# Shaping a minibinder against an Hsp90 ATPase activator-like protein

The target was an Actinomycetes protein annotated as containing an Activator of Hsp90 ATPase homologue 1/2-like C-terminal domain; the sequence here may be just one domain of it.

Target sequence: MTDPIEEGTAEHRGDAYVRHYLLRLPRPVEDVWPVLASAEGLAEWLAPAEPFEPRLGGAVGLRLPDGPAEGRITAWDVERVAEYTVRGRGRIRFHLEPGRPTGTTVRFTHESAEDRDPGWRDRFERLLGSVAQVPDDGP

Starting minibinder, 78 residues: MKLLKTKKFKIDGHEFEIELYDDGMIFYTELDYDPKEEGDDLHITSLELFRDGDKYYVDVYYRKDPDKPDRYYIDFNN

In silico complex, binder last:
């Protein structure tokens, strides 16, 4: 089995540092989306999210270990794209595509002013666990 | 954090409010958001705001054509 978490090249765009990951998940987009795009899902792997208003321009507040951070949903395309822009923490973006032959491929991007990796691989391992727990109503 | 300026504008029948804050953050809110429209081809999925000298422009992305935004120029000073 190939590692489902693939780290891409980190890069520098102007004053920002951009990190890329590719995640290969064994569930269809409709099972993956709630894990990335709901308060309940985010709380399992990223951080408790309160408030969380699931819409373009909606509020997304994250309770991070080093303090609360206020943000907004800056991209919202159900089962395809979610992006959260969080004060002091940068911007994270998920782009979901159906996997081949099955599952979901998620392209993850974190753009921030910090040159430090905040520990994304550990968080993605929890995300994989959360996706595995989604009820499967297929045969 | 304090709101410095806000401006309302309308794009294809959707009303937005763009907010500029004193820490440099820019947020936008769709004022007439309807969750029933989330699957529609003309659903607006994201906005990107850019500064061009003393003017701003916004790129608006739609569900039907996510790689080809429509560009609008806006003026926060009027």
């Amino acid at each position: 089995m190939t590692d489902p978490i693939e780290e891409g090249t980190a890069e520098h765009r102007g004053d920002a540092y951009v990190r890329h990951y590719l995640l290969r998940l064994p569930r269809p987009v409709e099972d993956v989306w709630p894990v990335l795009a709901s308060a309940e899902g985010l709380a399992e792997w990223l951080a408790p999210a309160e408030p969380f208003e699931p819409r373009l321009g909606g509020a997304v507040g994250l309770r991070l270990p080093d303090g609360p951070a206020e943000g907004r949903i800056t991209a919202w395309d159900v089962e395809r794209v979610a992006e959260y822009t969080v004060r002091g923490r940068g911007r994270i973006r998920f782009h979901l595509e159906p996997g081949r032959p099955t599952g979901t491929t998620v392209r993850f991007t974190h753009e921030s002013a910090e040159d430090r990796d905040p520990g994304w691989r550990d968080r993605f391992e929890r995300l994989l666990g959360s996706v595995a727990q989604v009820p499967d109503d297929g045969p | 954090m304090k709101l410095l300026k806000t401006k309302k504008f309308k794009i294809d029948g959707h009303e937005f409010e763009i907010e500029l804050y004193d820490d440099g953050m820019i947020f936008y809110t769709e004022l007439d958001y309807d969750p029933k429209e989330e699957g529609d081809d003309l659903h607006i999925t994201s906005l990107e705001l850019f500064r061009d000298g003393d003017k701003y422009y916004v790129d608006v992305y739609y569900r039907k054509d996510p790689d080809k935004p429509d560009r609008y120029y806006i003026d926060f000073n009027n």

The target's site combined strand residues, including Gly57, Arg72, Thr74 through Asp77, Arg80, Val81 and Thr85, with loop residues such as Arg55, Leu56, Val78 and Arg87. All structures were predicted, and every binding outcome was computed from them rather than measured. Each design was made from, and compared with, the best one so far, which I call the parent.

## The strands and loops facing the site

The first design made Y28A+H43Y+R63H, changing one residue in the binder's third strand and two in loops. The starting binder had no reliable docked position, so the old residues had no contacts to assign. With these mutations, the binder was predicted to hold the target far more firmly, and it became the parent.

His63 hydrogen-bonded to and rested against the target's Asp77 and Arg80, with a backbone hydrogen bond to Arg80 as well. Ala28 grazed target Leu56 and Gly57, and Tyr43 grazed Trp76. Histidine can both donate and accept hydrogen bonds, which plausibly suited this mixed-charge patch, but no single mutation could be credited.

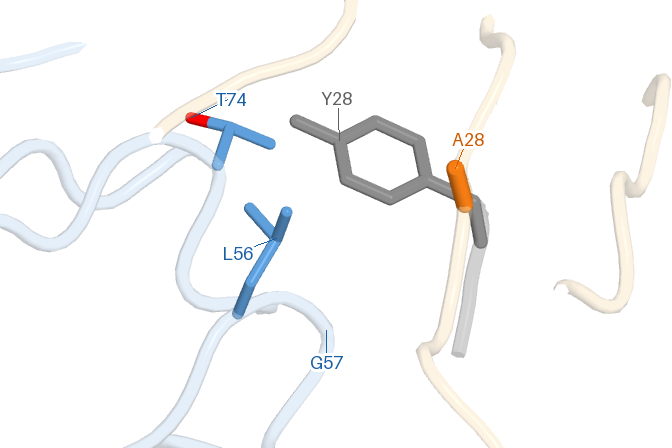
Y28A beside target Leu56, Gly57 and Thr74, with the old side chain gray, the new one orange and the target's residues blue. Here and below, any dashes link polar atoms that lie close in one sampled model; the description keeps to bonds found in a majority of the models.

Let's talk about M25V, which replaced a third-strand methionine lying against target Arg87. It left predicted binding about the same, and the parent stayed. Val25 only brushed target Thr85, and the binder's His63 lost a hydrogen bond to Arg80. Methionine's longer reach apparently was not essential here.

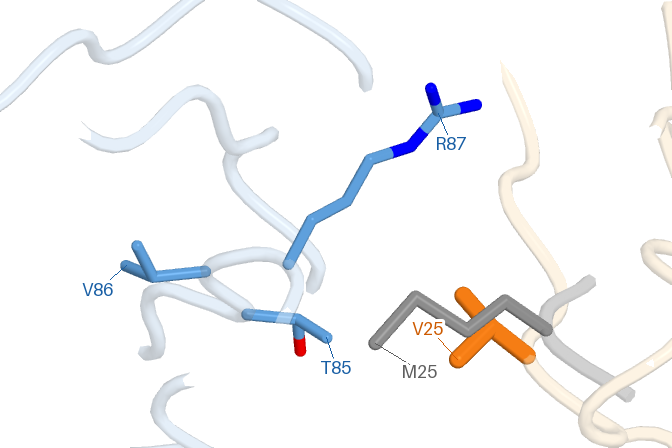
M25V with target Thr85, Val86 and Arg87.

In the binder's second strand, E19A removed a glutamate that formed a salt bridge with target Arg72. Introducing it brought a large decline in predicted binding. Ala19 made no lasting contact, and the binder's Thr29 came away from Gly57. The likely cost was leaving the positive arginine without its negative partner.

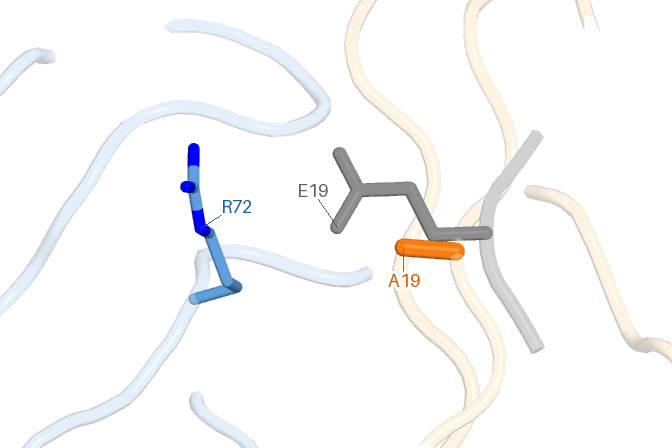
E19A with target Arg72.

Quick pass on F16W, where the second-strand phenylalanine only skimmed target Leu56: it seemed to hurt modelled binding badly. Trp16 made fuller contact with Leu56, but the binder's Thr29 lost its packing against Gly57. The larger ring may have won its own contact at the expense of the surrounding fit.

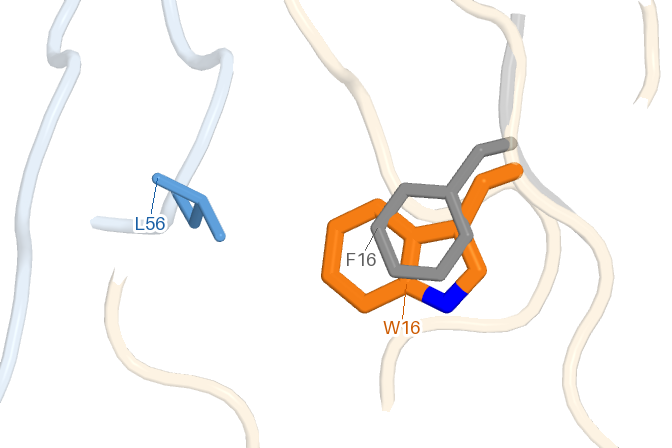
F16W with target Leu56.

## The loops near target Trp76 and Arg80

P66L changed a binder loop proline that lightly touched target Arg80. With leucine there, the binder was predicted to hold the target more firmly, and the mutation was carried forward.

Leu66 settled against Arg80. Elsewhere, the binder's Tyr43 gained a hydrogen bond to the backbone of target Trp76 and contact with Asp77, while binder Thr45 gained a hydrogen bond to Asp77. Leucine can lie along the hydrocarbon stem of an arginine, and removing proline's backbone restraint may also have helped these other residues settle.

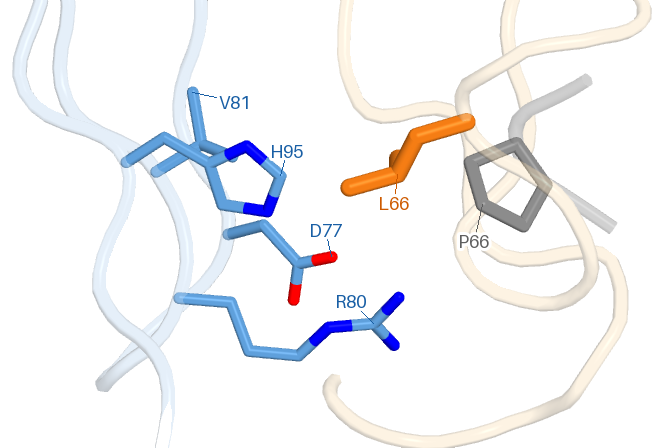
P66L with target Asp77, Arg80, Val81 and His95.

Now for F16Y+Y43N+L66E. In the parent, Phe16 skimmed target Leu56, Tyr43 engaged the Trp76 backbone and Asp77, and Leu66 leaned on Arg80. The combination hurt predicted binding severely, leaving no dependable pose. Asparagine may have been too short to replace tyrosine, and glutamate may have been repelled by target Asp77, but this design could not separate the effects.

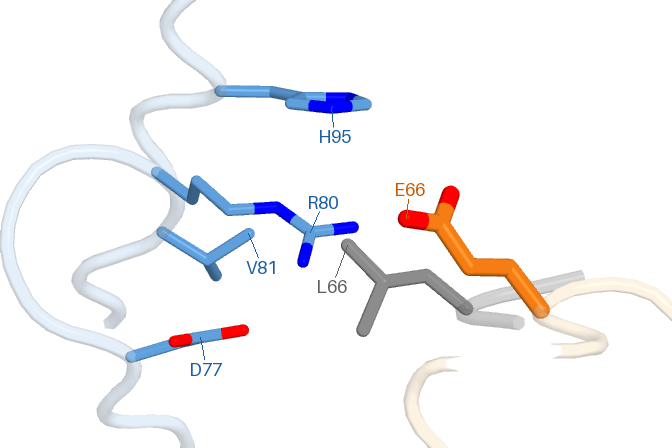
L66E, with the variant laid onto the parent's pose, near target Asp77, Arg80, Val81 and His95.

## The binder's third and fourth strands and their surroundings

F27W enlarged a third-strand ring that lay across target Arg72, Thr74 and Thr85. Introducing it gave a decline in computed binding. Trp27 touched the same residues, and the binder's Thr29 even gained a hydrogen bond to the backbone of Gly57. The contacts did not explain the decline, although phenylalanine may simply have matched the surface better.

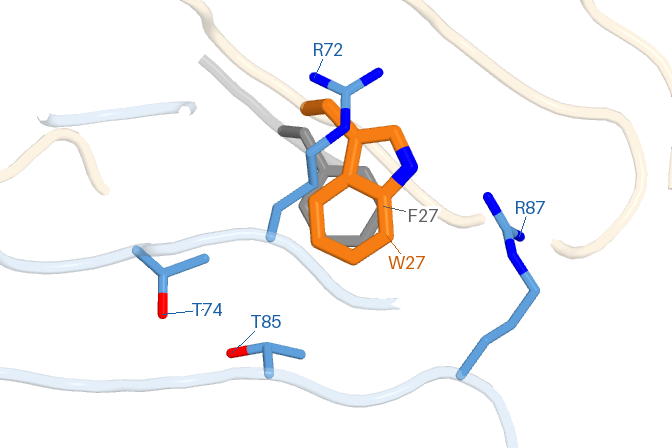
F27W with target Arg72, Thr74, Thr85 and Arg87.

A quick look at S46G, which removed a fourth-strand side chain resting on target Ala75: it seemed to hurt predicted binding greatly. Gly46 made only glancing contact with target Leu56, Thr74 and Ala75.

The interface also rearranged. Binder Leu47 paired its backbone with Thr74, binder Glu48 formed a salt bridge with Arg91, and binder Leu66 reached Val81. In exchange, the binder lost Phe27's packing against Thr74, Glu30's backbone hydrogen bond to Arg55 and Tyr43's hydrogen bond to Trp76. Glycine favors strands poorly, so it may have loosened a segment that positioned several other contacts.

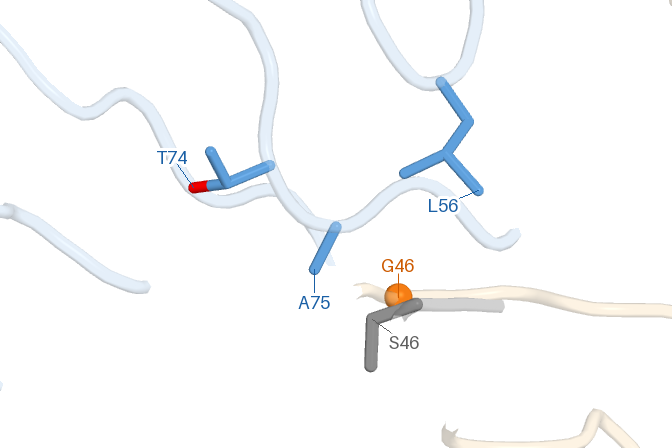
S46G with target Leu56, Thr74 and Ala75.

E30A+E38M+L66F altered the binder's Glu30, which made a backbone hydrogen bond to target Arg55; loop residue Glu38, which grazed Trp76 and Val78; and Leu66, which lay against Arg80. With this set, the binder was predicted to hold the target far less firmly, and it could not be placed reliably. Losing acidic residues near an arginine-rich site, or crowding the loop with a ring, could each have contributed.

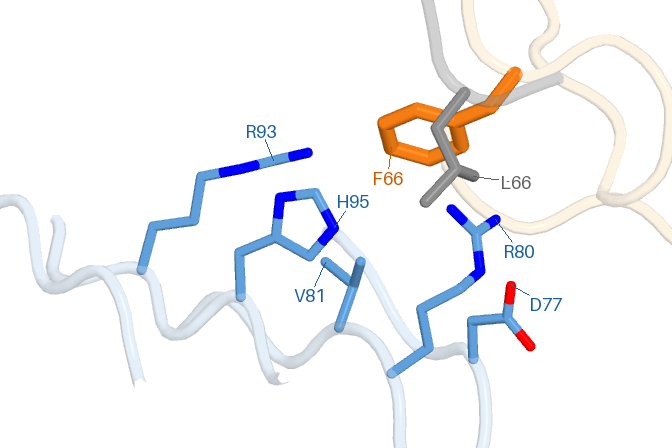
L66F with target Asp77, Arg80, Val81, Arg93 and His95.

Let's turn to A28I+E30D+T45L. The binder's Ala28 paired backbones with target Gly57, and Glu30 had its backbone bond to Arg55. In the fourth strand, Thr45 paired backbones with target Trp76, hydrogen-bonded to Asp77 and sat against Asp77 and Val81. These mutations hurt modelled binding severely, and no trustworthy pose emerged. Leucine lacks threonine's hydroxyl, and isoleucine might have crowded a close backbone approach, but neither explanation was tested alone.

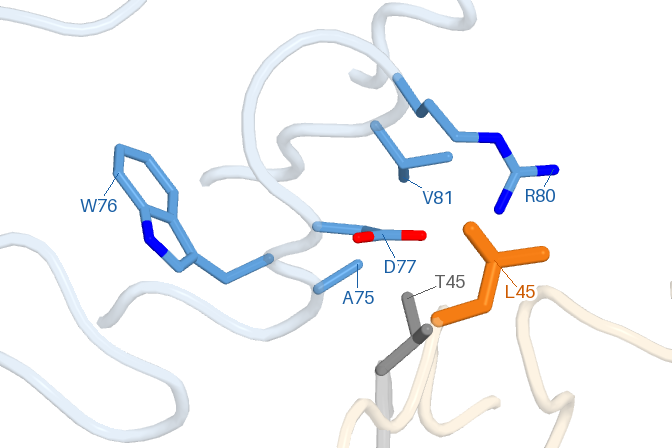
T45L with target Ala75, Trp76, Asp77, Arg80 and Val81.

I18A+F27W+S46G changed the binder's second-strand Ile18, which had no persistent target contact, along with Phe27 over target Arg72, Thr74 and Thr85, and Ser46 on Ala75. Introducing them produced a steep decline in predicted binding, with no convincing docked arrangement. Two of these mutations had already been unfavorable alone, so the result said little about Ile18.

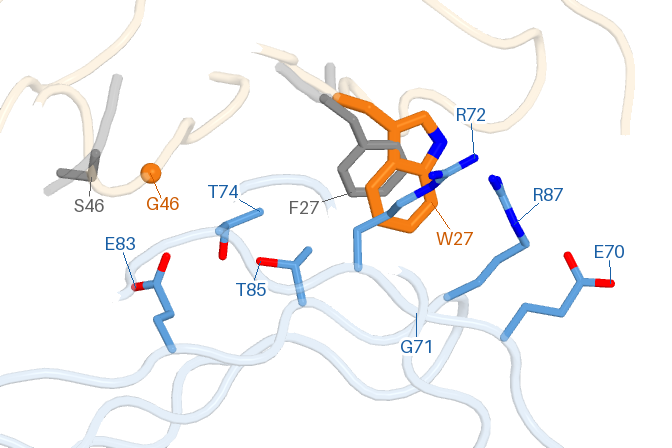
F27W+S46G with target Glu70, Gly71, Arg72, Thr74, Glu83, Thr85 and Arg87.

## The fourth strand beside the contact surface

Quick pass on F50S, at a binder phenylalanine with no regular target contact: it seemed to hurt computed binding heavily. The binder no longer docked with any certainty. Direct contacts could not account for that, but replacing a large hydrophobic ring with a small polar group may have undermined the binder's own fold.

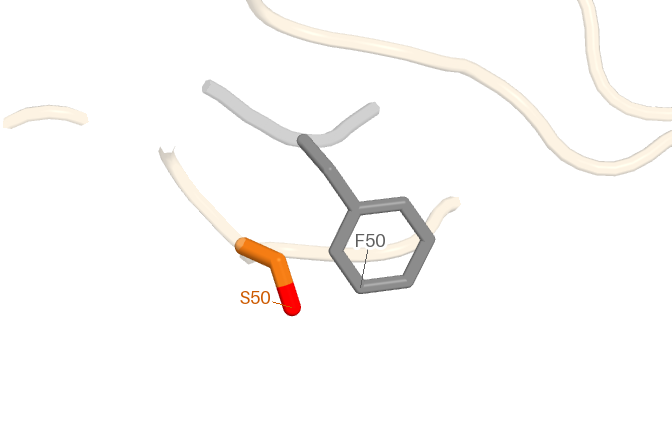
F50S, with the variant laid onto the parent's pose and no target residue close enough to draw.

Next door, L49I changed a leucine that likewise made no consistent contact with the target. With isoleucine, the binder was predicted to hold the target more firmly, and this became the parent. Ile49 also stayed off the target, but the binder's Glu38 now rested against Val78. Beta-branched residues favor strands, so the benefit may have come indirectly, through strand shape or internal packing.

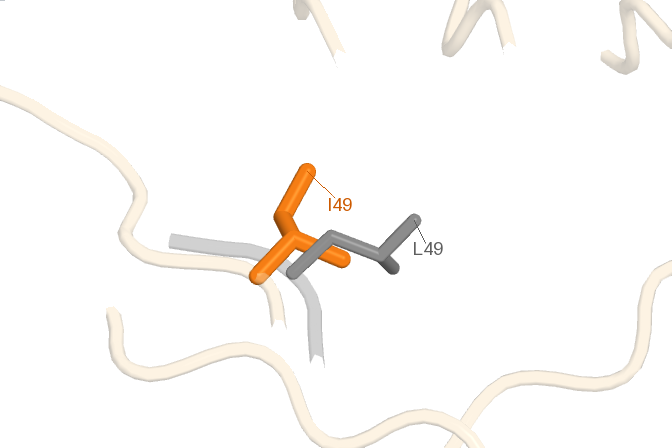
L49I, with no target residue near enough to show.

## The surfaces opposite target Leu56, Arg72 and Trp76

Let's talk about F16W on this new parent, where Phe16 still just brushed target Leu56. It hurt predicted binding badly. Trp16 again pressed against Leu56, but this time the binder's Thr45 lost its hydrogen bond to Asp77 and its contact with Val81. In both backgrounds, a local gain came with losses elsewhere, suggesting that the bulkier ring disturbed how the binder sat.

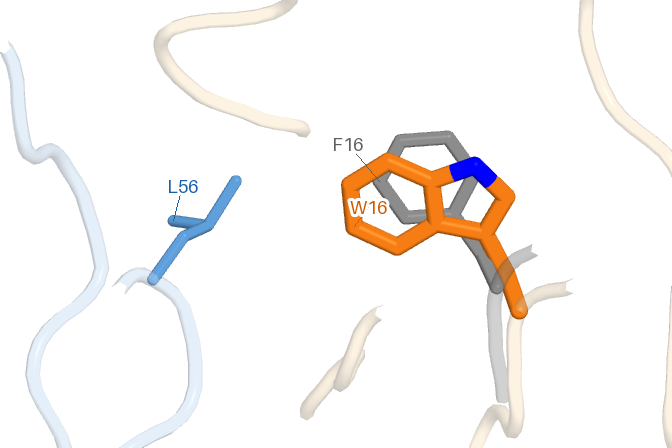
F16W beside target Leu56.

F16L+E19F+F27L replaced the binder's light touch on target Leu56, its salt bridge to Arg72 and its ring over Arg72, Thr74 and Thr85. Introducing the set gave a large decline in modelled binding.

Leu16 and Phe19 found no stable partners, and Leu27 lay against target Gly57 instead. The binder's Thr29, Tyr33 and Glu38 lost contact with Gly57, Arg55 and Val78, respectively. Losing the salt bridge probably contributed, given E19A, although the other mutations may have added to the damage.

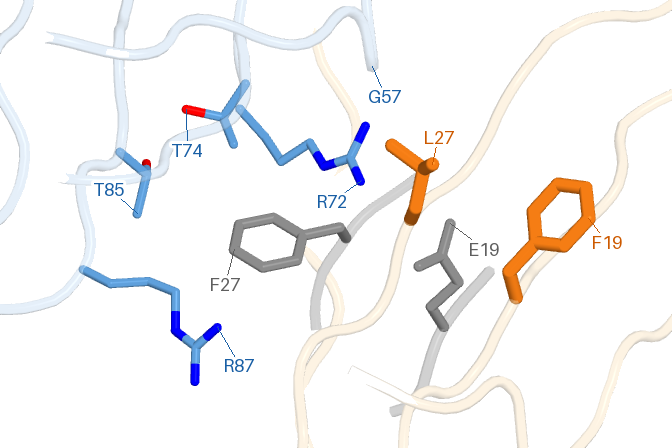
E19F+F27L with target Gly57, Arg72, Thr74, Thr85 and Arg87.

A quick look at Y43N alone, replacing the loop tyrosine that hydrogen-bonded to the target's Trp76 backbone and lay against Trp76 and Asp77: it seemed to hurt predicted binding greatly. Asn43 kept no steady hold on the target, and the pose shifted. Asparagine can form hydrogen bonds too, so tyrosine's reach and broad ring were probably what it lacked.

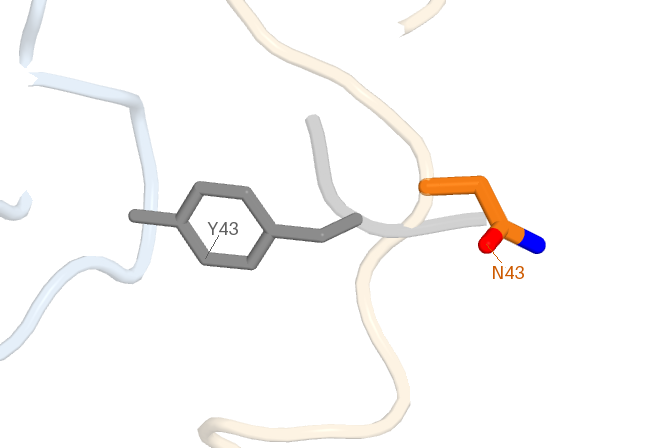
Y43N, with the parent laid onto the new pose and no target residue close enough to draw.

A28P changed the third-strand alanine, which in this parent lightly touched target Leu56 and Gly57. With proline, the binder was predicted to hold the target far less firmly.

Pro28 met target Thr74, while the binder's Phe27 left Thr74 and reached Glu70 and Gly71. Binder Tyr21 picked up Arg87, but binder Thr29 and Tyr33 lost Gly57 and Arg55. Proline has no backbone NH and restricts backbone angles, so it probably distorted the strand.

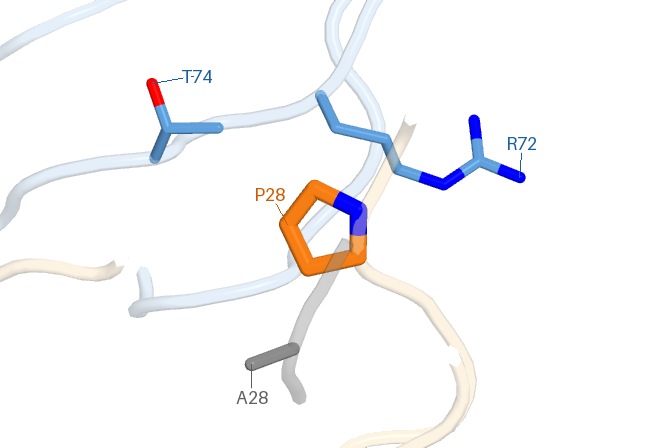
A28P with target Arg72 and Thr74.

## What this target wants from a binder

The best design carried Y28A+H43Y+L49I+R63H+P66L. Its predicted binding was far better than that of the starting binder, and its interface was modelled with confidence.

Best sequence: MKLLKTKKFKIDGHEFEIELYDDGMIFATELDYDPKEEGDDLYITSLEIFRDGDKYYVDVYYHKDLDKPDRYYIDFNN

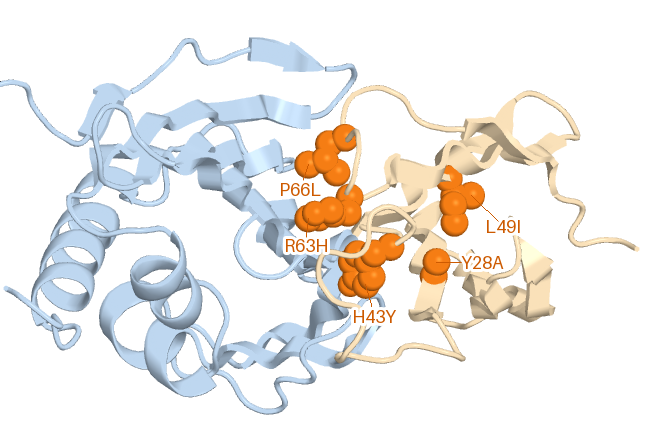
The whole final complex, with the target pale blue, the binder pale orange and the side chains that differ from the start as orange spheres.

Around the target's Arg72 and Arg87, the predictions favored acidic partners alongside hydrophobic packing. The binder's Glu19 formed a salt bridge with Arg72, and Phe27 covered Arg72, Thr74 and Thr85, doing better there than tryptophan. Binder Asp23 paired with Arg87, which Met1 and Met25 also touched, although position 25 tolerated valine.

Along target Ala75 through Val81, the favored binder combined hydrogen bonding with close contact. It had a long aromatic donor at Tyr43, serine rather than glycine at 46, Thr45 engaging both the Trp76 backbone and Asp77, and His63 bridging Asp77 and Arg80. The last two binder positions were never mutated alone, so their case rested mainly on contacts. Leucine at 66 and isoleucine at 49 each improved the prediction, perhaps by helping other residues settle.

Near target Arg55 through Gly57, the favored binder kept a small Ala28, packed with Thr29 and Tyr33, and paired Glu30's backbone with Leu56. The predictions argued against tryptophan at binder positions 16 or 27, proline at 28, glycine at 46, removing the charge at 19, shortening Tyr43, and trading Phe50 for serine even though it made no lasting contact with the target.